# Minibinder design against an AsnC/Lrp ligand binding domain

The target is the transcription regulator AsnC/Lrp ligand binding domain-containing protein.

Target sequence: MAVGFVLITTSPGREIEVREEVSKFETVVGQWIVFGMHDLFVKIEADDESELTRCIIQDIRNIPGISETRTLIGAEI

Starting binder sequence: SSPEKTGVAFAPFILVLRGEMSMEEANKAMARGMRAAREEPEKYSEFLRELDEVETFEEAERVIEKHPEVFEELVREMRNQ

Folding the sequences together gives this model.
Amino acid sequence: MAVGFVLITTSPGREIEVREEVSKFETVVGQWIVFGMHDLFVKIEADDESELTRCIIQDIRNIPGISETRTLIGAEI
Amino acid sequence: SSPEKTGVAFAPFILVLRGEMSMEEANKAMARGMRAAREEPEKYSEFLRELDEVETFEEAERVIEKHPEVFEELVREMRNQ
Repeated sequence: MAVGFVLITTSPGREIEVREEVSKFETVVGQWIVFGMHDLFVKIEADDESELTRCIIQDIRNIPGISETRTLIGAEI
Repeated sequence: SSPEKTGVAFAPFILVLRGEMSMEEANKAMARGMRAAREEPEKYSEFLRELDEVETFEEAERVIEKHPEVFEELVREMRNQ
């Protein structure tokens, strides 16, 4: 099992939309509004680092309304 | 976003991964860390910029090992101020 964190910056006016879309993925185990209303911190869990990376690229980064992402991939548990 | 913002966001979550901080504490710690970084940019900016560049936990640990006193001071600010 691998853990990752994604810091998401949303486009103004699209914060709720992005939070709703993020919550739909089973890999997303937590999300928090941070710094201000335009930033979302997301914790993800997957079977391994390859699957974690796939979820970030194929699921999260494809959500409309995201202006920037930054990722930290953790060690397997 | 700025390197300081990203580095400040990642630092407390390293502690969460180590089992040393809860997620709720980490969220509060980010605000305290950002304040510290803004008040003393010369102390923190290089460390936070390097943390911004990492993609894995192992890379983050290496940045911390390179800047142990700066990390320790940032953690202190994040937990108790």

All structures and outcomes here are computed predictions, not measurements, and real binding may differ.

## 1. V54A and F57I

Together, the replacements V54A and F57I are expected to help the starting design. At loop position 54 of the binder, alanine keeps the backbone hydrogen bond that valine makes to target Arg70. In helix 4, Ile57 preserves the main-chain pairing of Phe57 with target Ile73 and adds packing against Ile73 and Gly74, while binder Ala60 gains contact with target Leu72.

Isoleucine may fit this strand more closely than a flat ring does, although neither replacement is tested alone. This candidate becomes the template, the best design so far and the basis for further replacements.

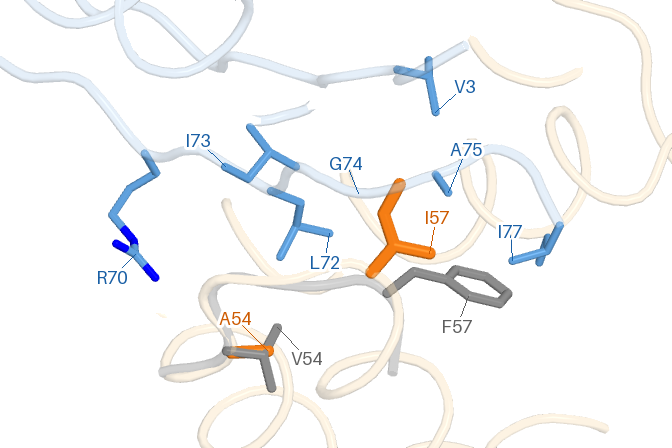
F57I and V54A near target Arg70, Leu72, Ile73 and Gly74, with old side chains in gray, new ones in orange and target residues in blue. In every panel, a dashed line is a polar contact in that particular model; the description keeps to bonds found in a majority of the models.

## 2. D52A

D52A is expected to help. In binder helix 3, Asp52 forms both a salt bridge and a backbone hydrogen bond with target Arg70, and Ala52 retains only the hydrogen bond. Binder Phe10 also loses contact with target Phe41. These losses do not explain the improvement, but they suggest that the charge pair is dispensable. Ala52 joins the template.

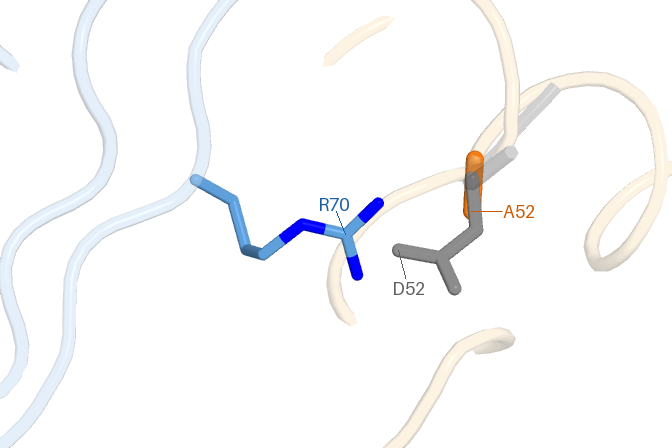
D52A beside target Arg70.

## 3. A54G

A54G is expected to hurt badly. The template's Ala54 only grazes target Thr71 and Leu72, yet with glycine there the binder cannot be placed reliably. Removing the methyl group gives the backbone more freedom, which may loosen the loop that pairs binder Glu55 with target Ile73. The template keeps alanine.

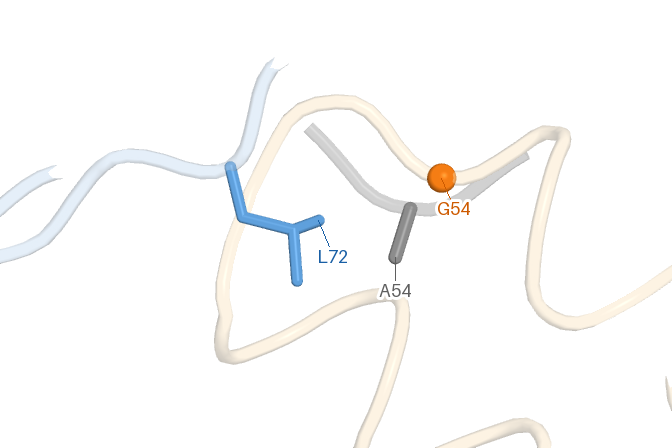
A54G next to target Leu72.

## 4. M23I

The replacement M23I is expected to hurt a great deal. Met23, in binder helix 2, rests against target Trp32, whereas the isoleucine candidate has no dependable predicted position. Methionine is flexible and its sulfur suits aromatic rings, so a shorter, branched side chain may be unable to reproduce the fit.

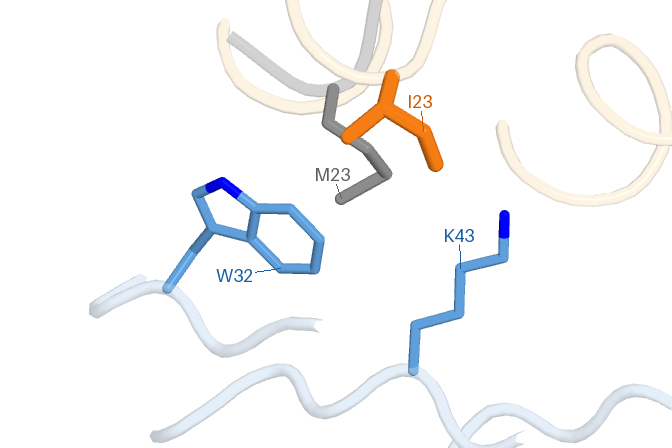
M23I with target Trp32 and Lys43.

## 5. F10L and E55H

Combining F10L with E55H is expected to hurt severely. In the template, Phe10 of helix 1 lies against target Thr71 and Leu72, and loop residue Glu55 pairs its backbone with that of target Ile73. The candidate's placement is uncertain. Leucine removes an aromatic ring and histidine removes a negative charge, and either or both could be responsible.

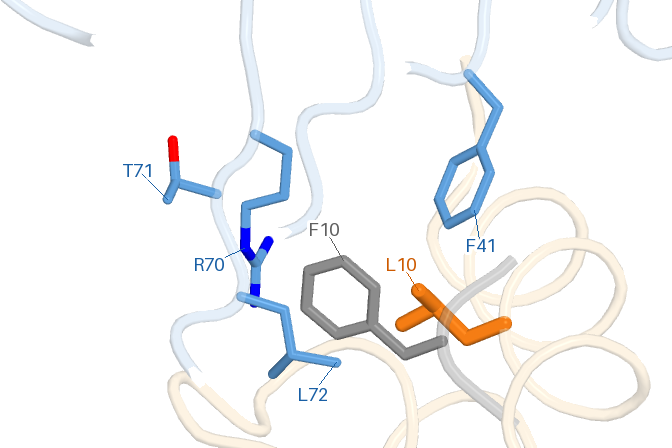
F10L among target Phe41, Arg70, Thr71 and Leu72.

## 6. F10M and M30F

F10M and M30F together are expected to hurt considerably. Binder Phe10 contacts target Thr71 and Leu72, while Met30 of helix 2 nestles among target Val34, Phe35 and Phe41. No trustworthy complex emerges after the exchange. Both sites stay hydrophobic, so shape is a plausible cause, though it cannot be traced to one position.

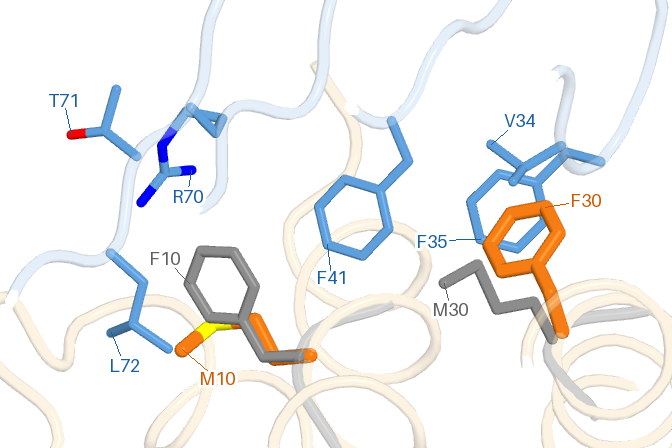
M30F and F10M laid onto the earlier design's pose, near target Val34, Phe35, Phe41 and Leu72.

## 7. M23F

With M23F, the change is expected to hurt substantially. Binder Met23 touches target Trp32, and Phe23 keeps that contact while also reaching target Phe5 and Lys43. The wider contact does not account for the result. Taken with M23I, it suggests that this position favors a slender, adaptable side chain, and that hydrophobicity alone is not enough.

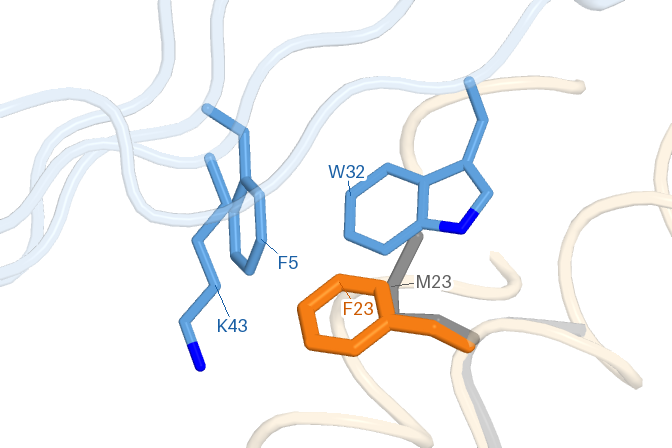
M23F beside target Phe5, Trp32 and Lys43.

## 8. A9E

A9E is expected to hurt. Ala9 in binder helix 1 sits against target Phe35 and Phe41. Glu9 instead contacts target Met37 and forms hydrogen bonds with the backbone of Met37 and His38 and with the His38 side chain.

The surroundings shift too. Binder Lys5, Phe10 and Asn27 gain contacts with target Met37, Leu7 and Val34, respectively. However, Lys5 loses its packing against target Phe35 and its salt bridge to Asp39, and binder Ser1 loses a backbone hydrogen bond to target Glu68. The new bonds apparently do not repay these losses and the cost of putting a charge beside an aromatic patch.

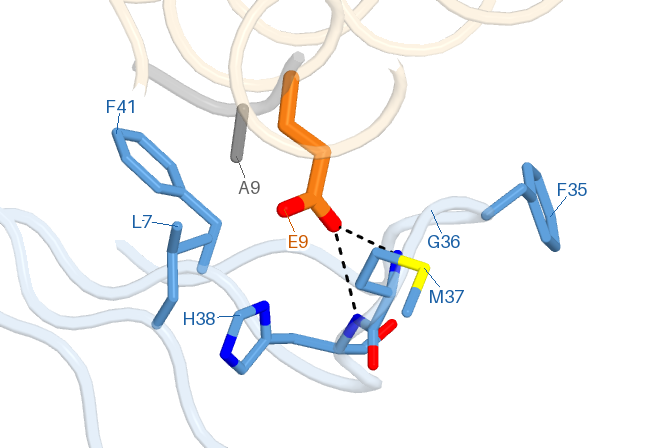
A9E with target Phe35, Met37, His38 and Phe41.

## 9. V8I and L17T

The pair V8I and L17T, both in helix 1, is expected to hurt. Binder Ile8 meets target Phe35 just as valine does. Leu17 spans target Val3 and Phe5, but Thr17 reaches only Phe5, and binder Ala60 loses target Leu72. The shorter, more polar threonine is the likelier cause because it covers less hydrophobic surface, although its effect is not isolated.

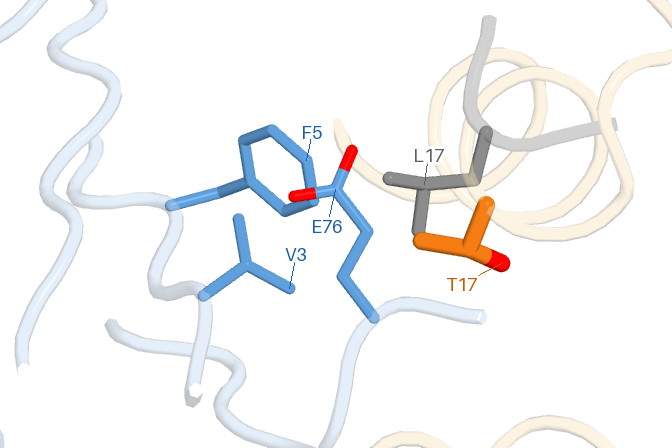
L17T near target Val3, Phe5 and Glu76.

## 10. T6E and A54V

Making T6E and A54V at once is expected to hurt greatly. Thr6 in binder helix 1 leans on target Arg70, and Ala54 brushes target Thr71 and Leu72. Glutamate could in principle pair with the arginine, but the predicted complex is too uncertain to show this. Val54 is accommodated in the starting design, which casts some suspicion on Glu6, though the surrounding sequence has since changed.

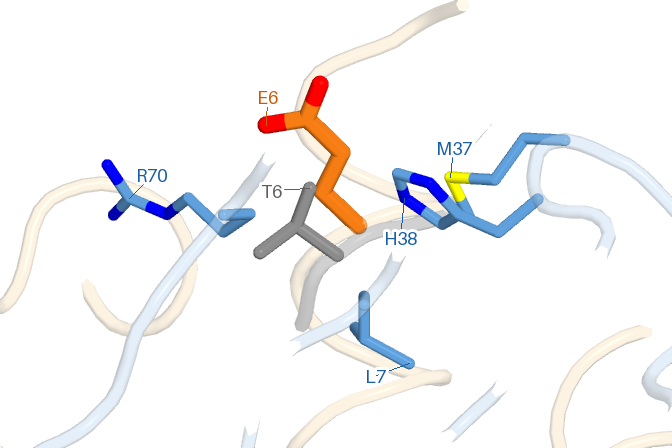
T6E near target Leu7, Met37, His38 and Arg70.

## 11. F10T

On its own, F10T is expected to hurt sharply. The binder gives up the ring that covers target Thr71 and Leu72, and its position on the target becomes unclear. Threonine is small and carries a hydroxyl group, so it probably offers too little nonpolar surface for this part of the sheet.

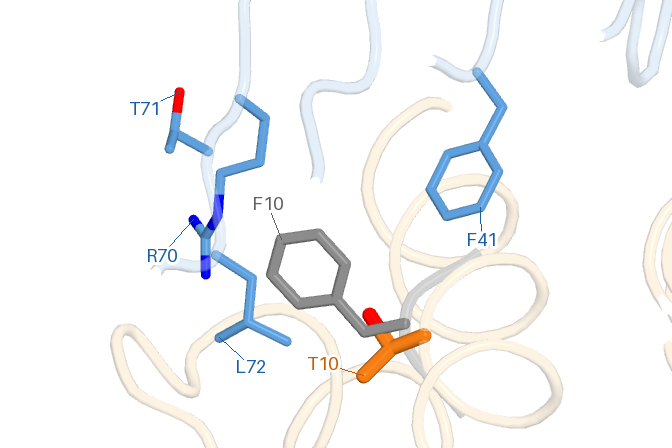
F10T facing target Phe41, Arg70, Thr71 and Leu72.

## 12. A52L

A52L is expected to hurt markedly. Binder Ala52 holds target Arg70 through a backbone hydrogen bond, which a larger side chain would not directly improve. With leucine, no reliable arrangement is found. Extra bulk may disturb the end of helix 3, but the contacts leave the cause open.

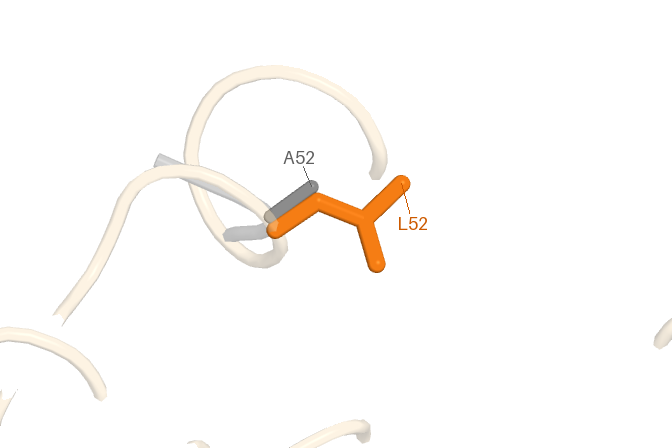
A52L laid onto the earlier design's pose, with no target residue close enough to be drawn.

## 13. F10I and N27S

Together, F10I and N27S are expected to help greatly. Where binder Phe10 contacts target Thr71 and Leu72, Ile10 bridges Phe5 and Leu72. In helix 2, Asn27 forms a hydrogen bond with the backbone of target Ile33, whereas the smaller Ser27 settles against target Trp32.

Binder Phe13 now also reaches target Lys43 and Leu72, and binder Met23 reaches Lys43. In exchange, binder Ser1 loses its hydrogen bond to target Glu68, and binder Ala9 and Ala60 lose target Phe35 and Leu72, respectively. The more compact side chains may let helices 1 and 2 seat better on the sheet, but neither replacement can be credited separately. Both enter the template.

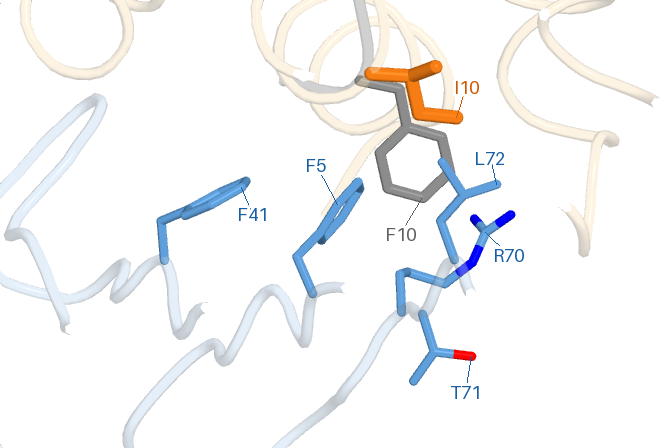
F10I with target Phe5, Phe41, Thr71 and Leu72.

## 14. M30Y

Against the updated template, M30Y is expected to hurt badly. Binder Met30 fits among target Val34, Phe35 and Phe41, and the tyrosine candidate cannot be positioned with any certainty. A rigid ring with a polar tip probably suits this nonpolar cluster poorly. The result agrees with candidate 6, which also puts a ring here.

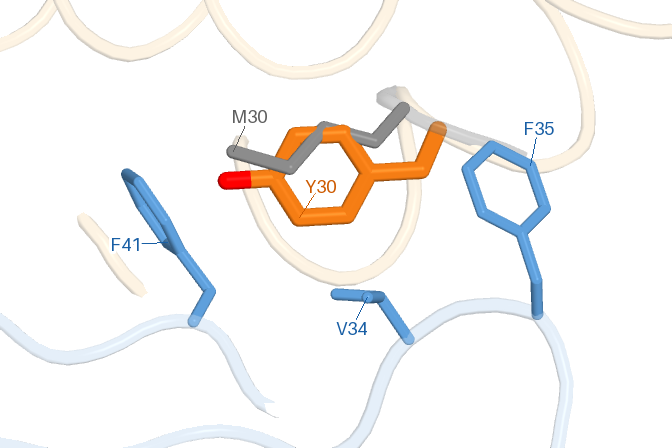
M30Y among target Val34, Phe35 and Phe41.

## 15. K5L and M34W

The combination of K5L and M34W is expected to hurt heavily. Lys5 in binder helix 1 lies along target Phe35 and forms a salt bridge with Asp39, while Met34 in helix 2 also touches Phe35. The candidate yields no convincing complex. Leucine cannot supply the charge and tryptophan may crowd the target loop, but their effects cannot be separated.

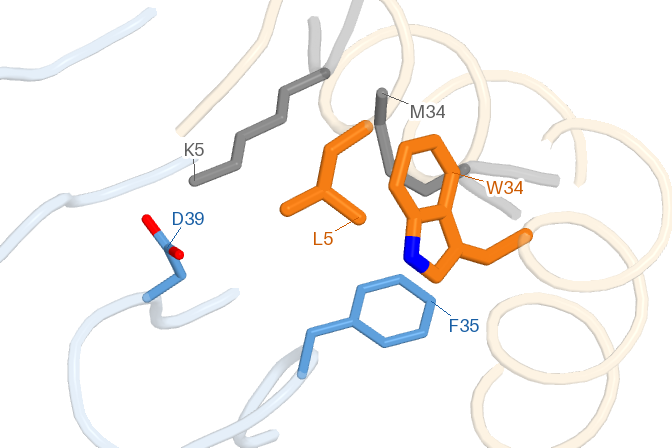
K5L and M34W beside target Phe35 and Asp39.

## 16. T56V

T56V is expected to hurt by a wide margin. Binder loop residue Thr56 has only glancing contact with target Leu72 and Ile73, which does little to explain why the similarly sized valine leaves the placement in doubt. A threonine just before a helix often caps it through its hydroxyl group, so valine may destabilize the start of helix 4.

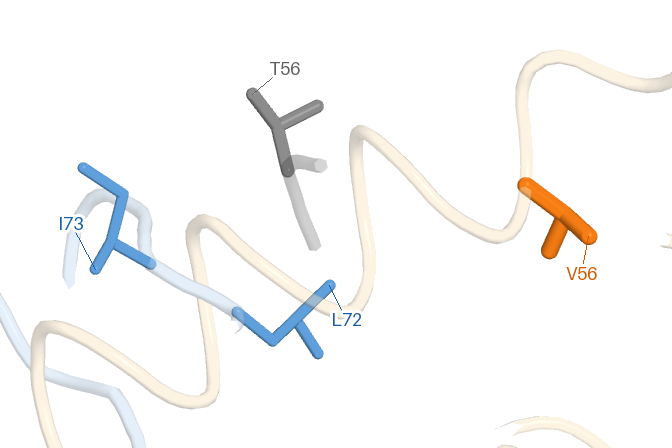
T56V laid onto the earlier design's pose, next to target Leu72 and Ile73.

## 17. E24F and A52R

Pairing E24F with A52R is expected to hurt severely. Glu24 in binder helix 2 hardly reaches target Trp32, and Ala52 has its backbone bond to target Arg70. The new contacts cannot be read reliably. Arg52 may repel the target arginine, while Phe24 may leave a hydrophobic ring exposed at the rim of the interface.

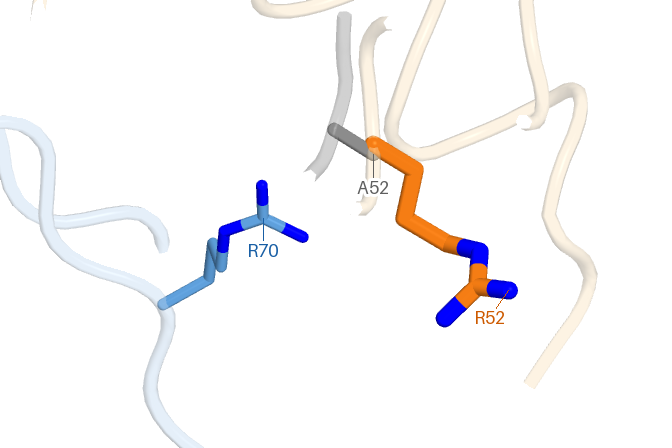
A52R beside target Arg70.

## 18. F13I and A52L

F13I with A52L is expected to hurt a great deal. Phe13 in binder helix 1 covers target Gly4, Phe5, Phe41, Lys43 and Leu72, and Ala52 bonds to target Arg70. The candidate has no well-defined position. Isoleucine is unlikely to span the same area as the ring, but A52L is already very damaging alone, so the cost of F13I remains unknown.

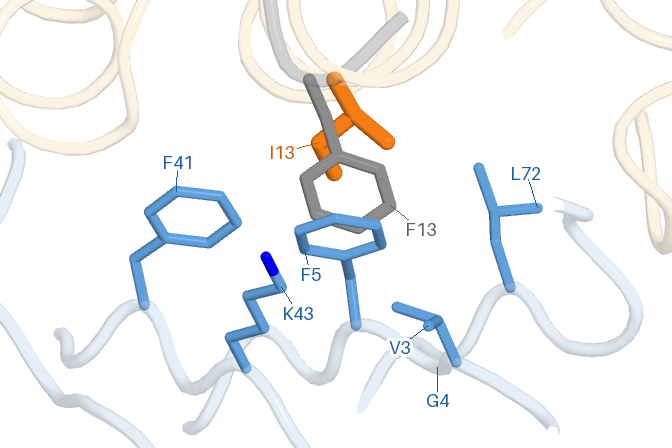
F13I over target Gly4, Phe5, Phe41, Lys43 and Leu72.

## 19. A9S and A60P

A9S and A60P together are expected to hurt considerably. Binder Ala9 tucks against target Phe5 and Phe41, while Ala60 only skims target Leu72. The resulting complex is too uncertain to interpret. Serine brings a hydroxyl group to an aromatic surface, and proline may distort helix 4, so either could contribute.

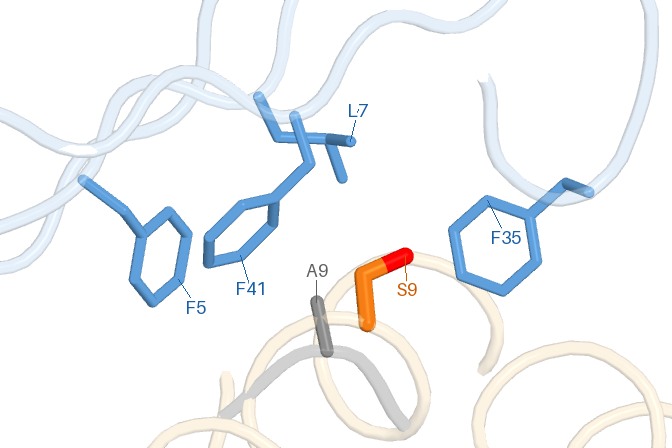
A9S laid onto the earlier design's pose, near target Phe5, Leu7, Phe35 and Phe41.

## The resulting design

Candidate 13 is the best overall, carrying F10I, N27S, D52A, V54A and F57I. Relative to the starting binder, this set is expected to help greatly, and the interface is predicted with confidence.

Final binder sequence: SSPEKTGVAIAPFILVLRGEMSMEEASKAMARGMRAAREEPEKYSEFLRELAEAETIEEAERVIEKHPEVFEELVREMRNQ

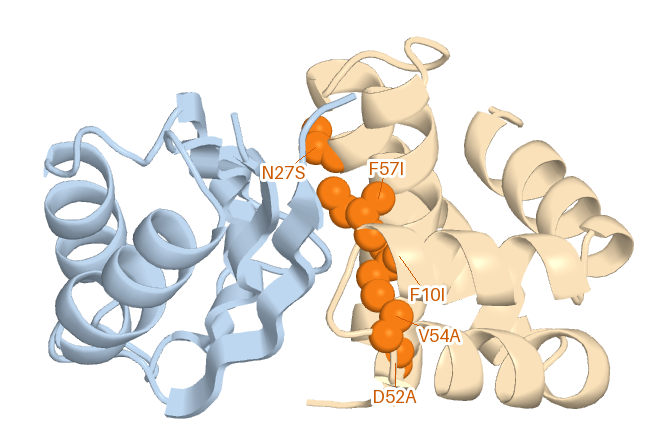
The whole final complex, with the target in pale blue, the binder in pale orange and side chains that differ from the start as orange spheres.

## What this target wants from a binder

The predictions favor closely fitted nonpolar side chains over the target's sheet. In binder helix 1, that means a small Ala9, a branched Ile10, an aromatic Phe13 and an aliphatic Leu17, which together cover target Val3, Phe5, Phe41 and Leu72. In helix 2, flexible Met23 and small Ser27 meet target Trp32, while Met30 and Met34 meet the loop bearing target Phe35. Binder Val8 and Lys5 also touch Phe35, with the lysine's positive charge matching target Asp39.

Along the target strand from Arg70 to Gly74, the favored design uses backbone hydrogen bonds from binder Ala52, Glu55 and Ile57, with added packing from Ile57. Alanine is preferred at binder positions 52 and 54 and threonine at 56, even though their side chains make little contact.

The predictions argue against isoleucine or phenylalanine at binder position 23, tyrosine at 30, glutamate at 9, threonine at 10, bulk at 52, glycine at 54 and valine at 56. Added contacts are an unreliable guide by themselves, and the fit of each side chain appears to matter more.